Designing a minibinder against a bacterial ABC transporter ATP-binding protein

The target is the ATP-binding protein of a bacterial ABC transporter, the component that uses ATP to power transport across a membrane.

Target sequence: MSAAPLLEVEGLTRDFVLQRGLFGQPVRTLRAVDDVSFSIAPGETLGLVGESGSGKSTTGRMVLRLEEASAGRIRFDGRDITQLRGSALVPVRKQLQVVFQDPFSSLNPRLRVGESVGEPLRSHGLVRGQAEQRERVAALFAQVGLDPRFMDRFPHQFSGGQRQRIGIARAIALGPKLIVADEPITALDVSIQAQIVNLFLDLQEQLGMAYLFIAHDLGMVRYLCHRVAVMLRGRIVEMGPVAQVFADPRHPYTRALLSAAPIPDPAREAQRRRIRYEPVPPPPGARLEEVAAGHWVLAA

The starting binder is a helical protein of 74 residues: EEHFDIFDMFELEDAFEIMEALFRDHERRHGRDESNERAFEALEEAWRALQRNPSPRLVERFYELARELLDRLQ

In silico complex, binder last:
Amino acid sequence: MSAAPLLEVEGLTRDFVLQRGLFGQPVRTLRAVDDVSFSIAPGETLGLVGESGSGKSTTGRMVLRLEEASAGRIRFDGRDITQLRGSALVPVRKQLQVVFQDPFSSLNPRLRVGESVGEPLRSHGLVRGQAEQRERVAALFAQVGLDPRFMDRFPHQFSGGQRQRIGIARAIALGPKLIVADEPITALDVSIQAQIVNLFLDLQEQLGMAYLFIAHDLGMVRYLCHRVAVMLRGRIVEMGPVAQVFADPRHPYTRALLSAAPIPDPAREAQRRRIRYEPVPPPPGARLEEVAAGHWVLAA
Amino acid sequence: EEHFDIFDMFELEDAFEIMEALFRDHERRHGRDESNERAFEALEEAWRALQRNPSPRLVERFYELARELLDRLQ
């Protein structure tokens, strides 16, 4: 019996129409996400992991209500948000924020970074003027380990890791309950990745946020996540507590991903051996089956 | 003329990633084919052009190339 979830995703499905007929009817579609279900507890981090084309980012954007679901339901903080539109989403967006892979694309290059970090506070009416905004932004910079005086600089004056810290400062500005972090460390070298992972951990301890952490490999998942869901070709193939999945990976794809995951310890990385997996379509009607408490695996 | 907005870029990215996965899967099952590789490379170039300068014309070209590649993979 788990605590009431902060996020519940049930049967989430996304179809893209590639081609329409003469009367506008779909004649070709691609299914990006196929009957995906999971939940996230308050203060919990779920890793959603898979290669390009697995549906992980599509799933994250549907949770953020940045893409429409073709089927399924999304409940956030006790409310069904699946069909909310327009101004009804404003309270949700305040509590459900995003960190993207390339913060440069999310930061306006023509604005000082302090303006970008302060923008959520202004747009939600949480600051009364520039002096209050600058005080709040200074505190946010300190929280992400940046000198508050840097708020007057432009994005190009920062390293990739510093820009990522700025993007995180913007994401936490409203005090959200959940952050979707969409490949937030993929573009960074290993030493910087560890620093950003530690920042996420520190902020979670300090602020109590939950995370949906989207990644293409399992390298940092063991350090950041409580649970992991592995996606392949639009479906979750394995899900469970990180310690359990890492100790007893059951799906062949999960085993292959674990064999490919970078290891921060250089000595252990030198000994790492990769396992190749050639995907095989699951049997028709295959479903996740619980193989141990909280550990789910799709038949291979 | 198709209408362009910022959310079309998310959908185009997802479409490209699915097409890449389908292409790689087909290549794994049936071996490499230079014609299919060139079709995928054309789609990839169209996607990169969209990332640099989104427009309805480039969106139409992207989908045209995606459909052509899908025809080759069937």

The site on the target includes strands bearing F16, L18 and L30, a loop with S52 and G53, helical residues T58 and R61, and loop residues L66 and F100. Charged side chains, including R14, R28, E67 and R233, lie among them. The binder meets this surface with helices 1 and 3.

All structures and all shifts in binding described here are computed predictions, with no measurement to confirm them. Each trial edits the best design so far, called the parent, and is compared with it.

1. What does E11→R, on binder helix 1, do? By the model, the variant is about as likely to bind as the parent, which stays. The glutamate forms a salt bridge with target R14 and rests against target F16. Arginine keeps the F16 contact but sets a positive charge beside R14. Since reversing the charge makes little difference, this salt bridge seems to contribute little.

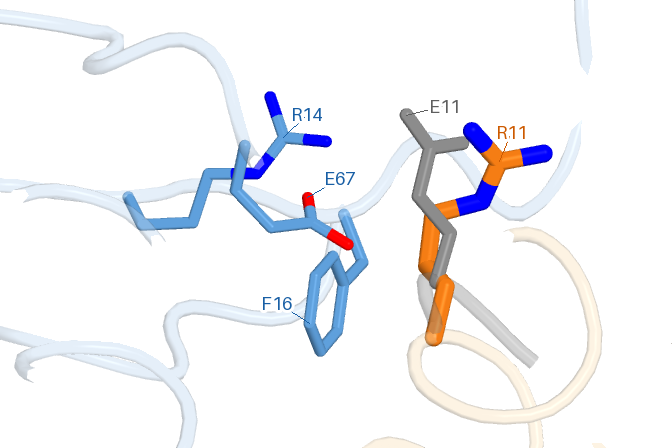
Binder edit E11→R near target R14, F16 and E67, with the old side chain gray, the new one orange and target residues blue. Only one of the repeated predictions is pictured each time, with dashes for its possible hydrogen bonds; the description keeps to bonds found in a majority of the models.

2. How do F10→V, E13→F, A21→M and R28→F, all on helix 1, fare together? They underperform badly in silico and are dropped. In the parent, F10 lies against target R61, L66, E67 and F100, and E13 pairs with R61. Binder A21 only grazes target S52 and R233, as binder R28 does target E278 and P279. The variant cannot be placed reliably, so its contacts are unknown and no single edit can be blamed.

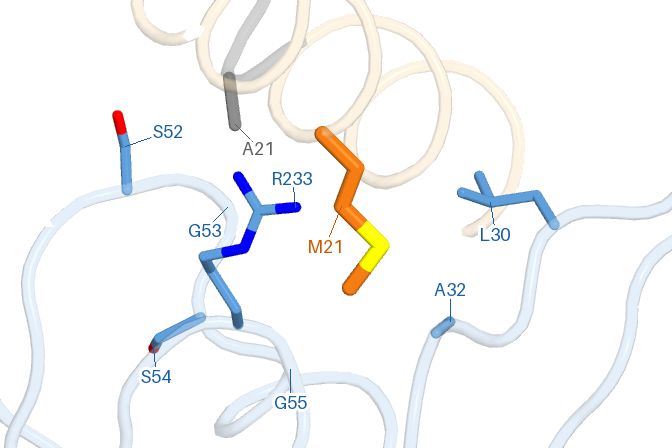
Binder edit A21→M with target S52, G53 and R233.

3. What happens with F10→T alone? The design holds level in silico, and the parent is kept. Of the phenylalanine's partners, the smaller threonine retains only target R61. Elsewhere, binder A15 settles against target F16 and binder I18 against target G53. The aromatic ring appears dispensable, though these new contacts may be making up for it.

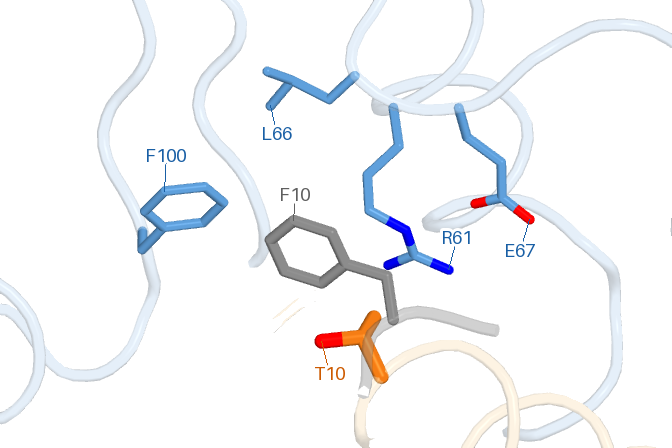
Binder edit F10→T with target R61, L66, E67 and F100.

4. What comes of E11→D and E17→N on helix 1, with R67→T and D71→W on helix 3? This set is far less likely to bind, by the model, and is discarded. In the parent, E11 pairs with target R14 and E17 skims the target's S52 loop. Binder R67 hydrogen-bonds to the backbone of target L18, and D71 forms a salt bridge with target R28. Disturbing both helices may be too much, but no dependable complex emerges to show why.

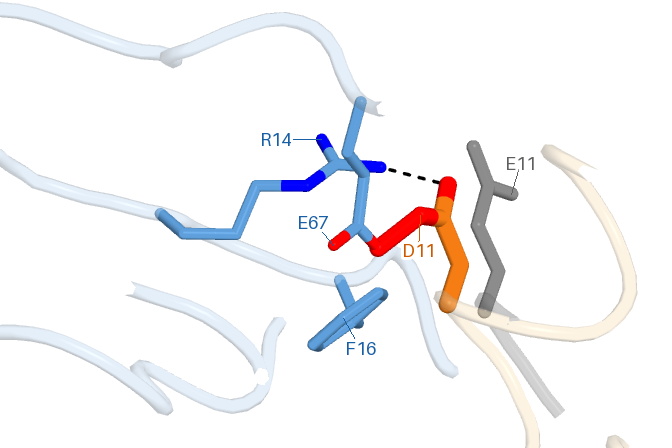
Binder edit E11→D with target R14, F16 and E67.

5. What is the effect of Y63→F on helix 3? The model finds it neither more nor less likely to bind, so the parent remains. Both rings lean on target L18. The tyrosine's hydroxyl group thus seems to add little to what is probably a hydrophobic contact.

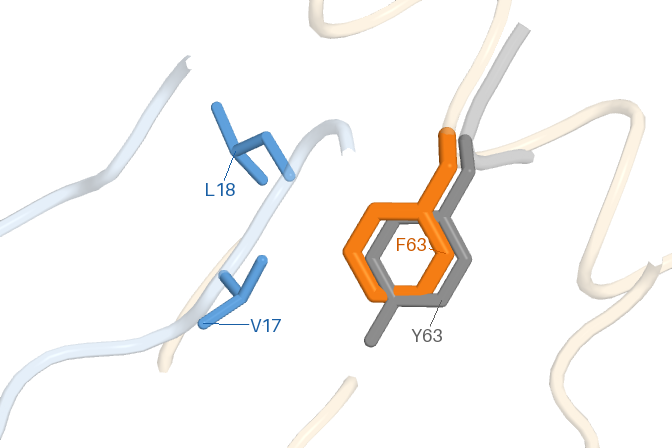
Binder edit Y63→F with target V17 and L18.

6. Where do F10→Y, E11→W, D14→N and E20→S take the design? It underperforms by a wide margin in silico, and the edits are left behind. The parent's D14, on helix 1, hydrogen-bonds to target T58 and forms a salt bridge with target R61, while E20 scarcely reaches the target. Asparagine would forfeit that charge pairing, and positions 10 and 11 both gain bulk. Either could matter, but the variant has no trustworthy binding geometry to check.

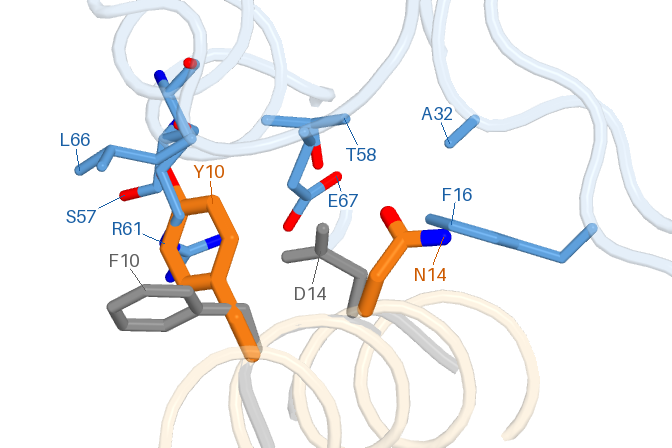
Binder edits F10→Y and D14→N, laid onto the parent's pose, with target T58, R61 and L66.

7. What does A21→Y do by itself? It makes the design much less likely to bind, by the model, and alanine stays. A21 sits on helix 1, just brushing target S52 and R233, and with tyrosine the model finds no convincing placement. There is probably too little room for a large side chain, which would also fit the result with methionine in trial 2. A light contact need not mean spare space.

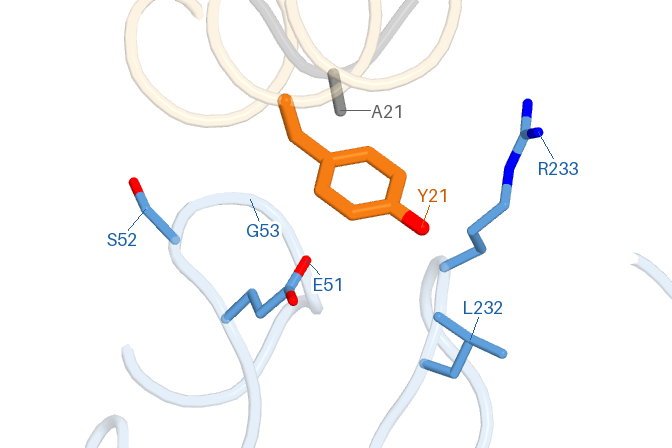
Binder edit A21→Y with target S52, G53 and R233.

8. How does the combination D14→I, E17→I, D25→N and R67→L perform? In silico it falls far short of the parent and is rejected. The parent's D14 and D25 form salt bridges with target R61 and R233, and its R67 hydrogen-bonds to the target backbone. The new side chains are all uncharged, a plausible handicap on this arginine-rich surface. With the complex uncertain, that remains an inference about the whole set.

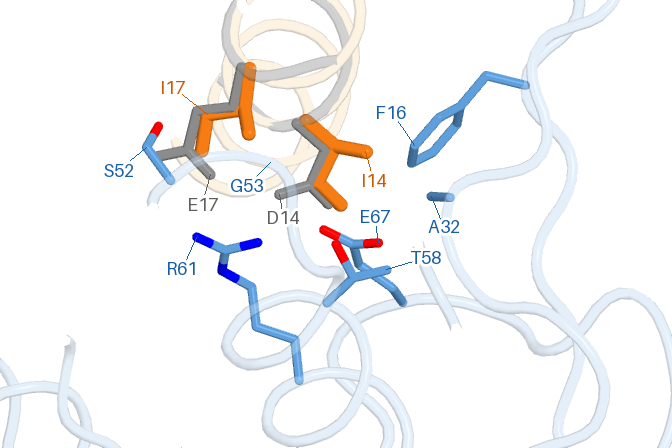
Binder edits D14→I and E17→I, laid onto the parent's pose, with target S52, T58 and R61.

9. What follows from F10→Y, E20→R, Y63→E and D71→G? The variant heavily underperforms in silico and is set aside. Glutamate would put a charge where binder Y63 meets the hydrophobic target L18, and glycine would remove the salt bridge to target R28 while loosening helix 3. The model gives no reliable arrangement that separates these from the helix 1 edits.

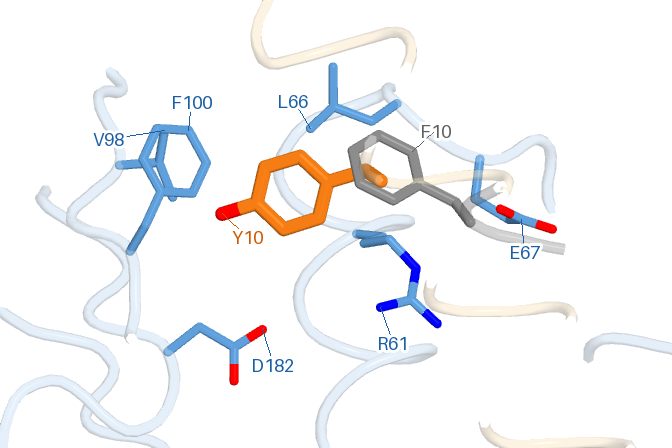
Binder edit F10→Y with target R61, L66, E67 and F100.

10. What about F10→M alone? By the model, this design is far more likely to bind, and it becomes the parent. Methionine touches target R61 and F100 but gives up L66 and E67. Binder A15 and I18 gain the same contacts as with threonine in trial 3, so those cannot explain the improvement alone. Methionine may succeed by being long enough to reach F100, unlike threonine, yet more adaptable than a rigid ring.

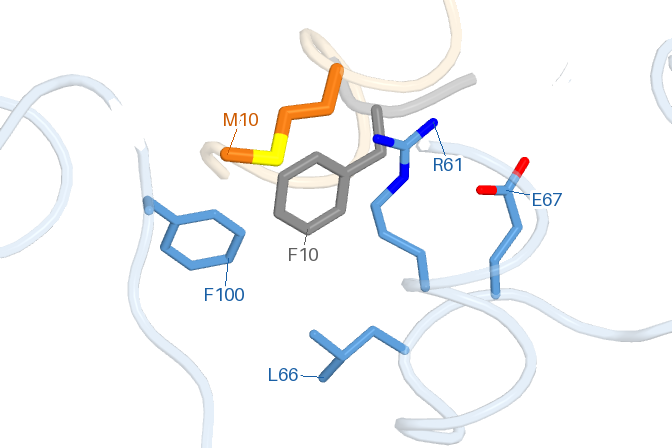
Binder edit F10→M with target R61, L66, E67 and F100.

11. How does the design respond to E11→Y, D14→H, E17→W and D71→S? Its modelled chance of binding drops steeply, and the parent stands. Rings replace the helix 1 acids that face target R14, R61 and S52, and serine replaces the partner of target R28. Crowding and lost charge pairing are both possible causes, though the variant cannot be positioned well enough to tell.

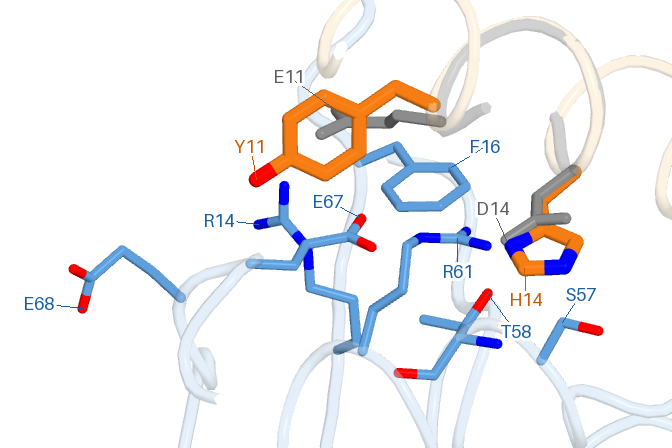
Binder edits D14→H and E11→Y, laid onto the parent's pose, with target R14, F16, T58 and R61.

12. What do I6→M, E11→Q, E13→R and R67→A yield? Together they outperform the parent in silico, and all are carried forward. Position 6 moves from target S105 to the hydrophobic F100. Q11 hydrogen-bonds to target R14 and removes a negative charge near target E67. Binder A67 loses the arginine's hydrogen bond but still touches target L18, Q19 and R28, and binder A66 now reaches L18. Binder R13 brings a like charge near target R61, where E13 has no stable partner. Better packing and less repulsion at E67 may outweigh that, but no edit can be credited separately.

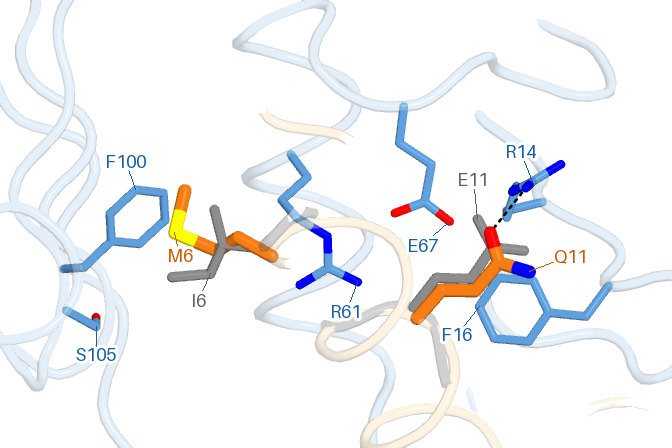
Binder edits E11→Q and I6→M with target R14, F16, F100 and S105.

13. What results from A15→T, R29→Q, L70→Q and D71→P? The variant roughly ties with the parent in silico and is not adopted. On helix 1, position 15 eases off target F16, and position 29 loses its hydrogen bond to the backbone of target P279. On helix 3, Q70 trades target L30 for L18, R28 and a hydrogen bond to the T29 backbone. P71 touches target R28 without a salt bridge. Gains may offset losses, or these contacts may matter little.

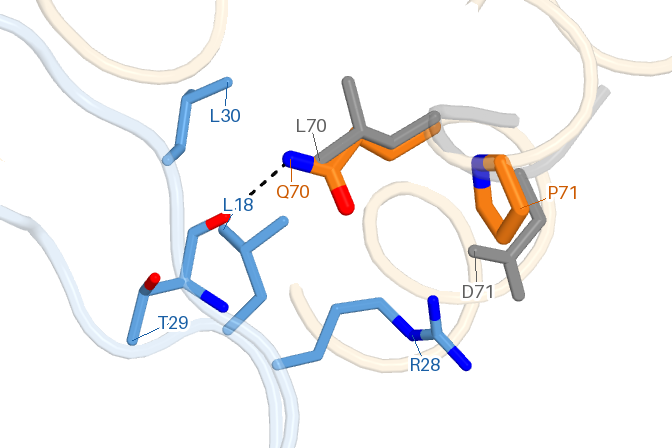
Binder edits L70→Q and D71→P with target L18, R28, T29 and L30.

14. How do F7→M, Q11→S, I18→F and L22→N, along helix 1, turn out? They leave the design less likely to bind, by the model, and are not kept. M7 preserves contact with target L66 and F100, and position 22 stays marginal. S11 hydrogen-bonds to target E67 in place of R14, and the larger F18 additionally reaches target R31 and R233. Both S11 and binder D14 lose touch with target F16, which may cost more than the added contacts return.

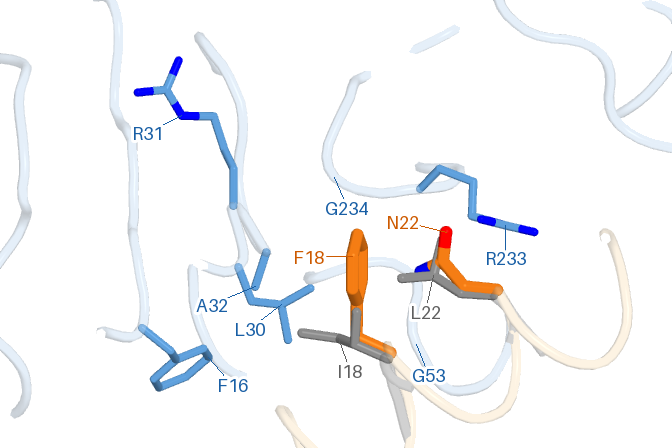
Binder edits I18→F and L22→N with target L30, A32, G53 and R233.

15. What do D25→P, R29→K, Y63→R and A67→P bring? The design underperforms in silico, so the parent is retained. P25 loses the salt bridge to target R233, and K29 lets go of target P279. Binder R63 still touches target L18 and adds a hydrogen bond to the V17 backbone, while P67 keeps alanine's contacts. Prolines within both helices may also strain the fold, since proline lacks the backbone NH that helical hydrogen bonding uses.

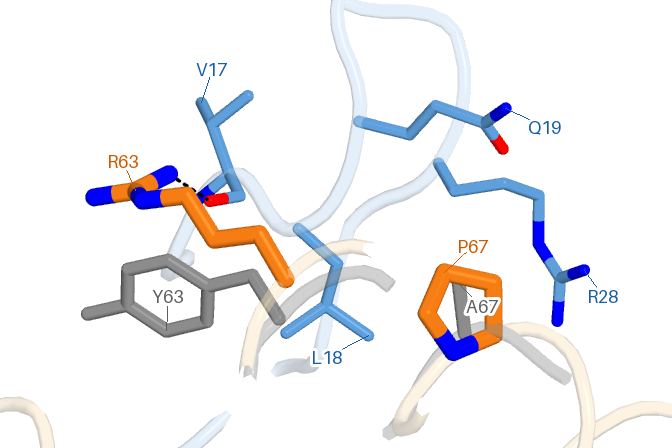
Binder edits A67→P and Y63→R with target V17, L18, Q19 and R28.

16. What does Q74→E do at the binder's C-terminus? The modelled likelihood of binding is essentially unchanged, and the edit is passed over. Glutamine has no lasting partner, whereas glutamate forms a salt bridge with target R28. That arginine already pairs with binder D71 in the parent, and another acid on a flexible tail probably adds little.

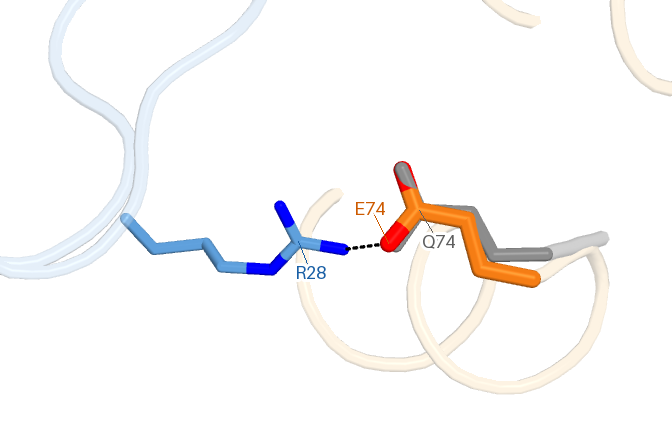
Binder edit Q74→E with target R28.

17. What is the result of A15→Y, E17→D, M19→A and L22→I? This helix 1 set underperforms severely in silico and is dropped. Y15 reaches target L18 as well as F16, but binder Y63 and A66 lose L18. A19 cannot reach target L30 as methionine does, and binder Q11 loses its hydrogen bond to target R14. Positions 17 and 22 keep similar contacts. The tyrosine may push helix 3 away, though the loss at L30 could equally matter.

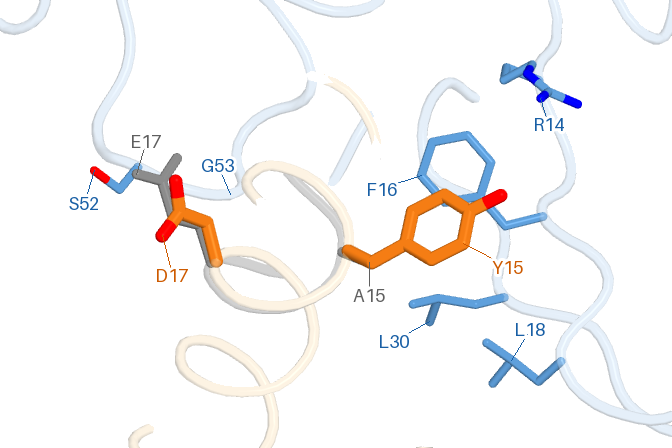
Binder edits A15→Y and E17→D with target F16, L18, L30 and S52.

The best design comes from trial 12 and carries I6→M, F10→M, E11→Q, E13→R and R67→A. By the model, it is far more likely to bind than the start, and its interface is confidently predicted.

Final sequence: EEHFDMFDMMQLRDAFEIMEALFRDHERRHGRDESNERAFEALEEAWRALQRNPSPRLVERFYELAAELLDRLQ

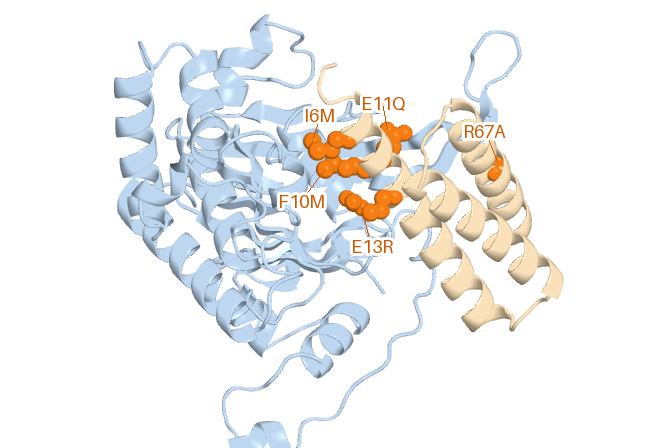
The whole final complex, with the target pale blue, the binder pale orange and side chains that differ from the start as orange spheres.

The predictions favor a binder that covers this target's hydrophobic patches with well-fitted side chains. The clearest preference is methionine at binder position 10, which joins M6 and F7 around target F100. Binder I18 and M19 cover target L30, A15 lies against target F16, and an aromatic ring at 63, with alanines at 66 and 67, meets target L18.

Among the polar contacts, the predictions favor keeping binder D14 at target T58 and R61, and D25 at target R233. Every variant that replaces either fares worse, although always with other edits present. Glutamine serves at binder position 11, where a salt bridge seems optional, as it does at 71.

The clearest thing to avoid is bulk at binder position 21. Grouped edits also argue for caution with large rings at 15 and 18, with shortening M19, and with prolines inside the helices. An extra contact or salt bridge does not by itself improve predicted binding.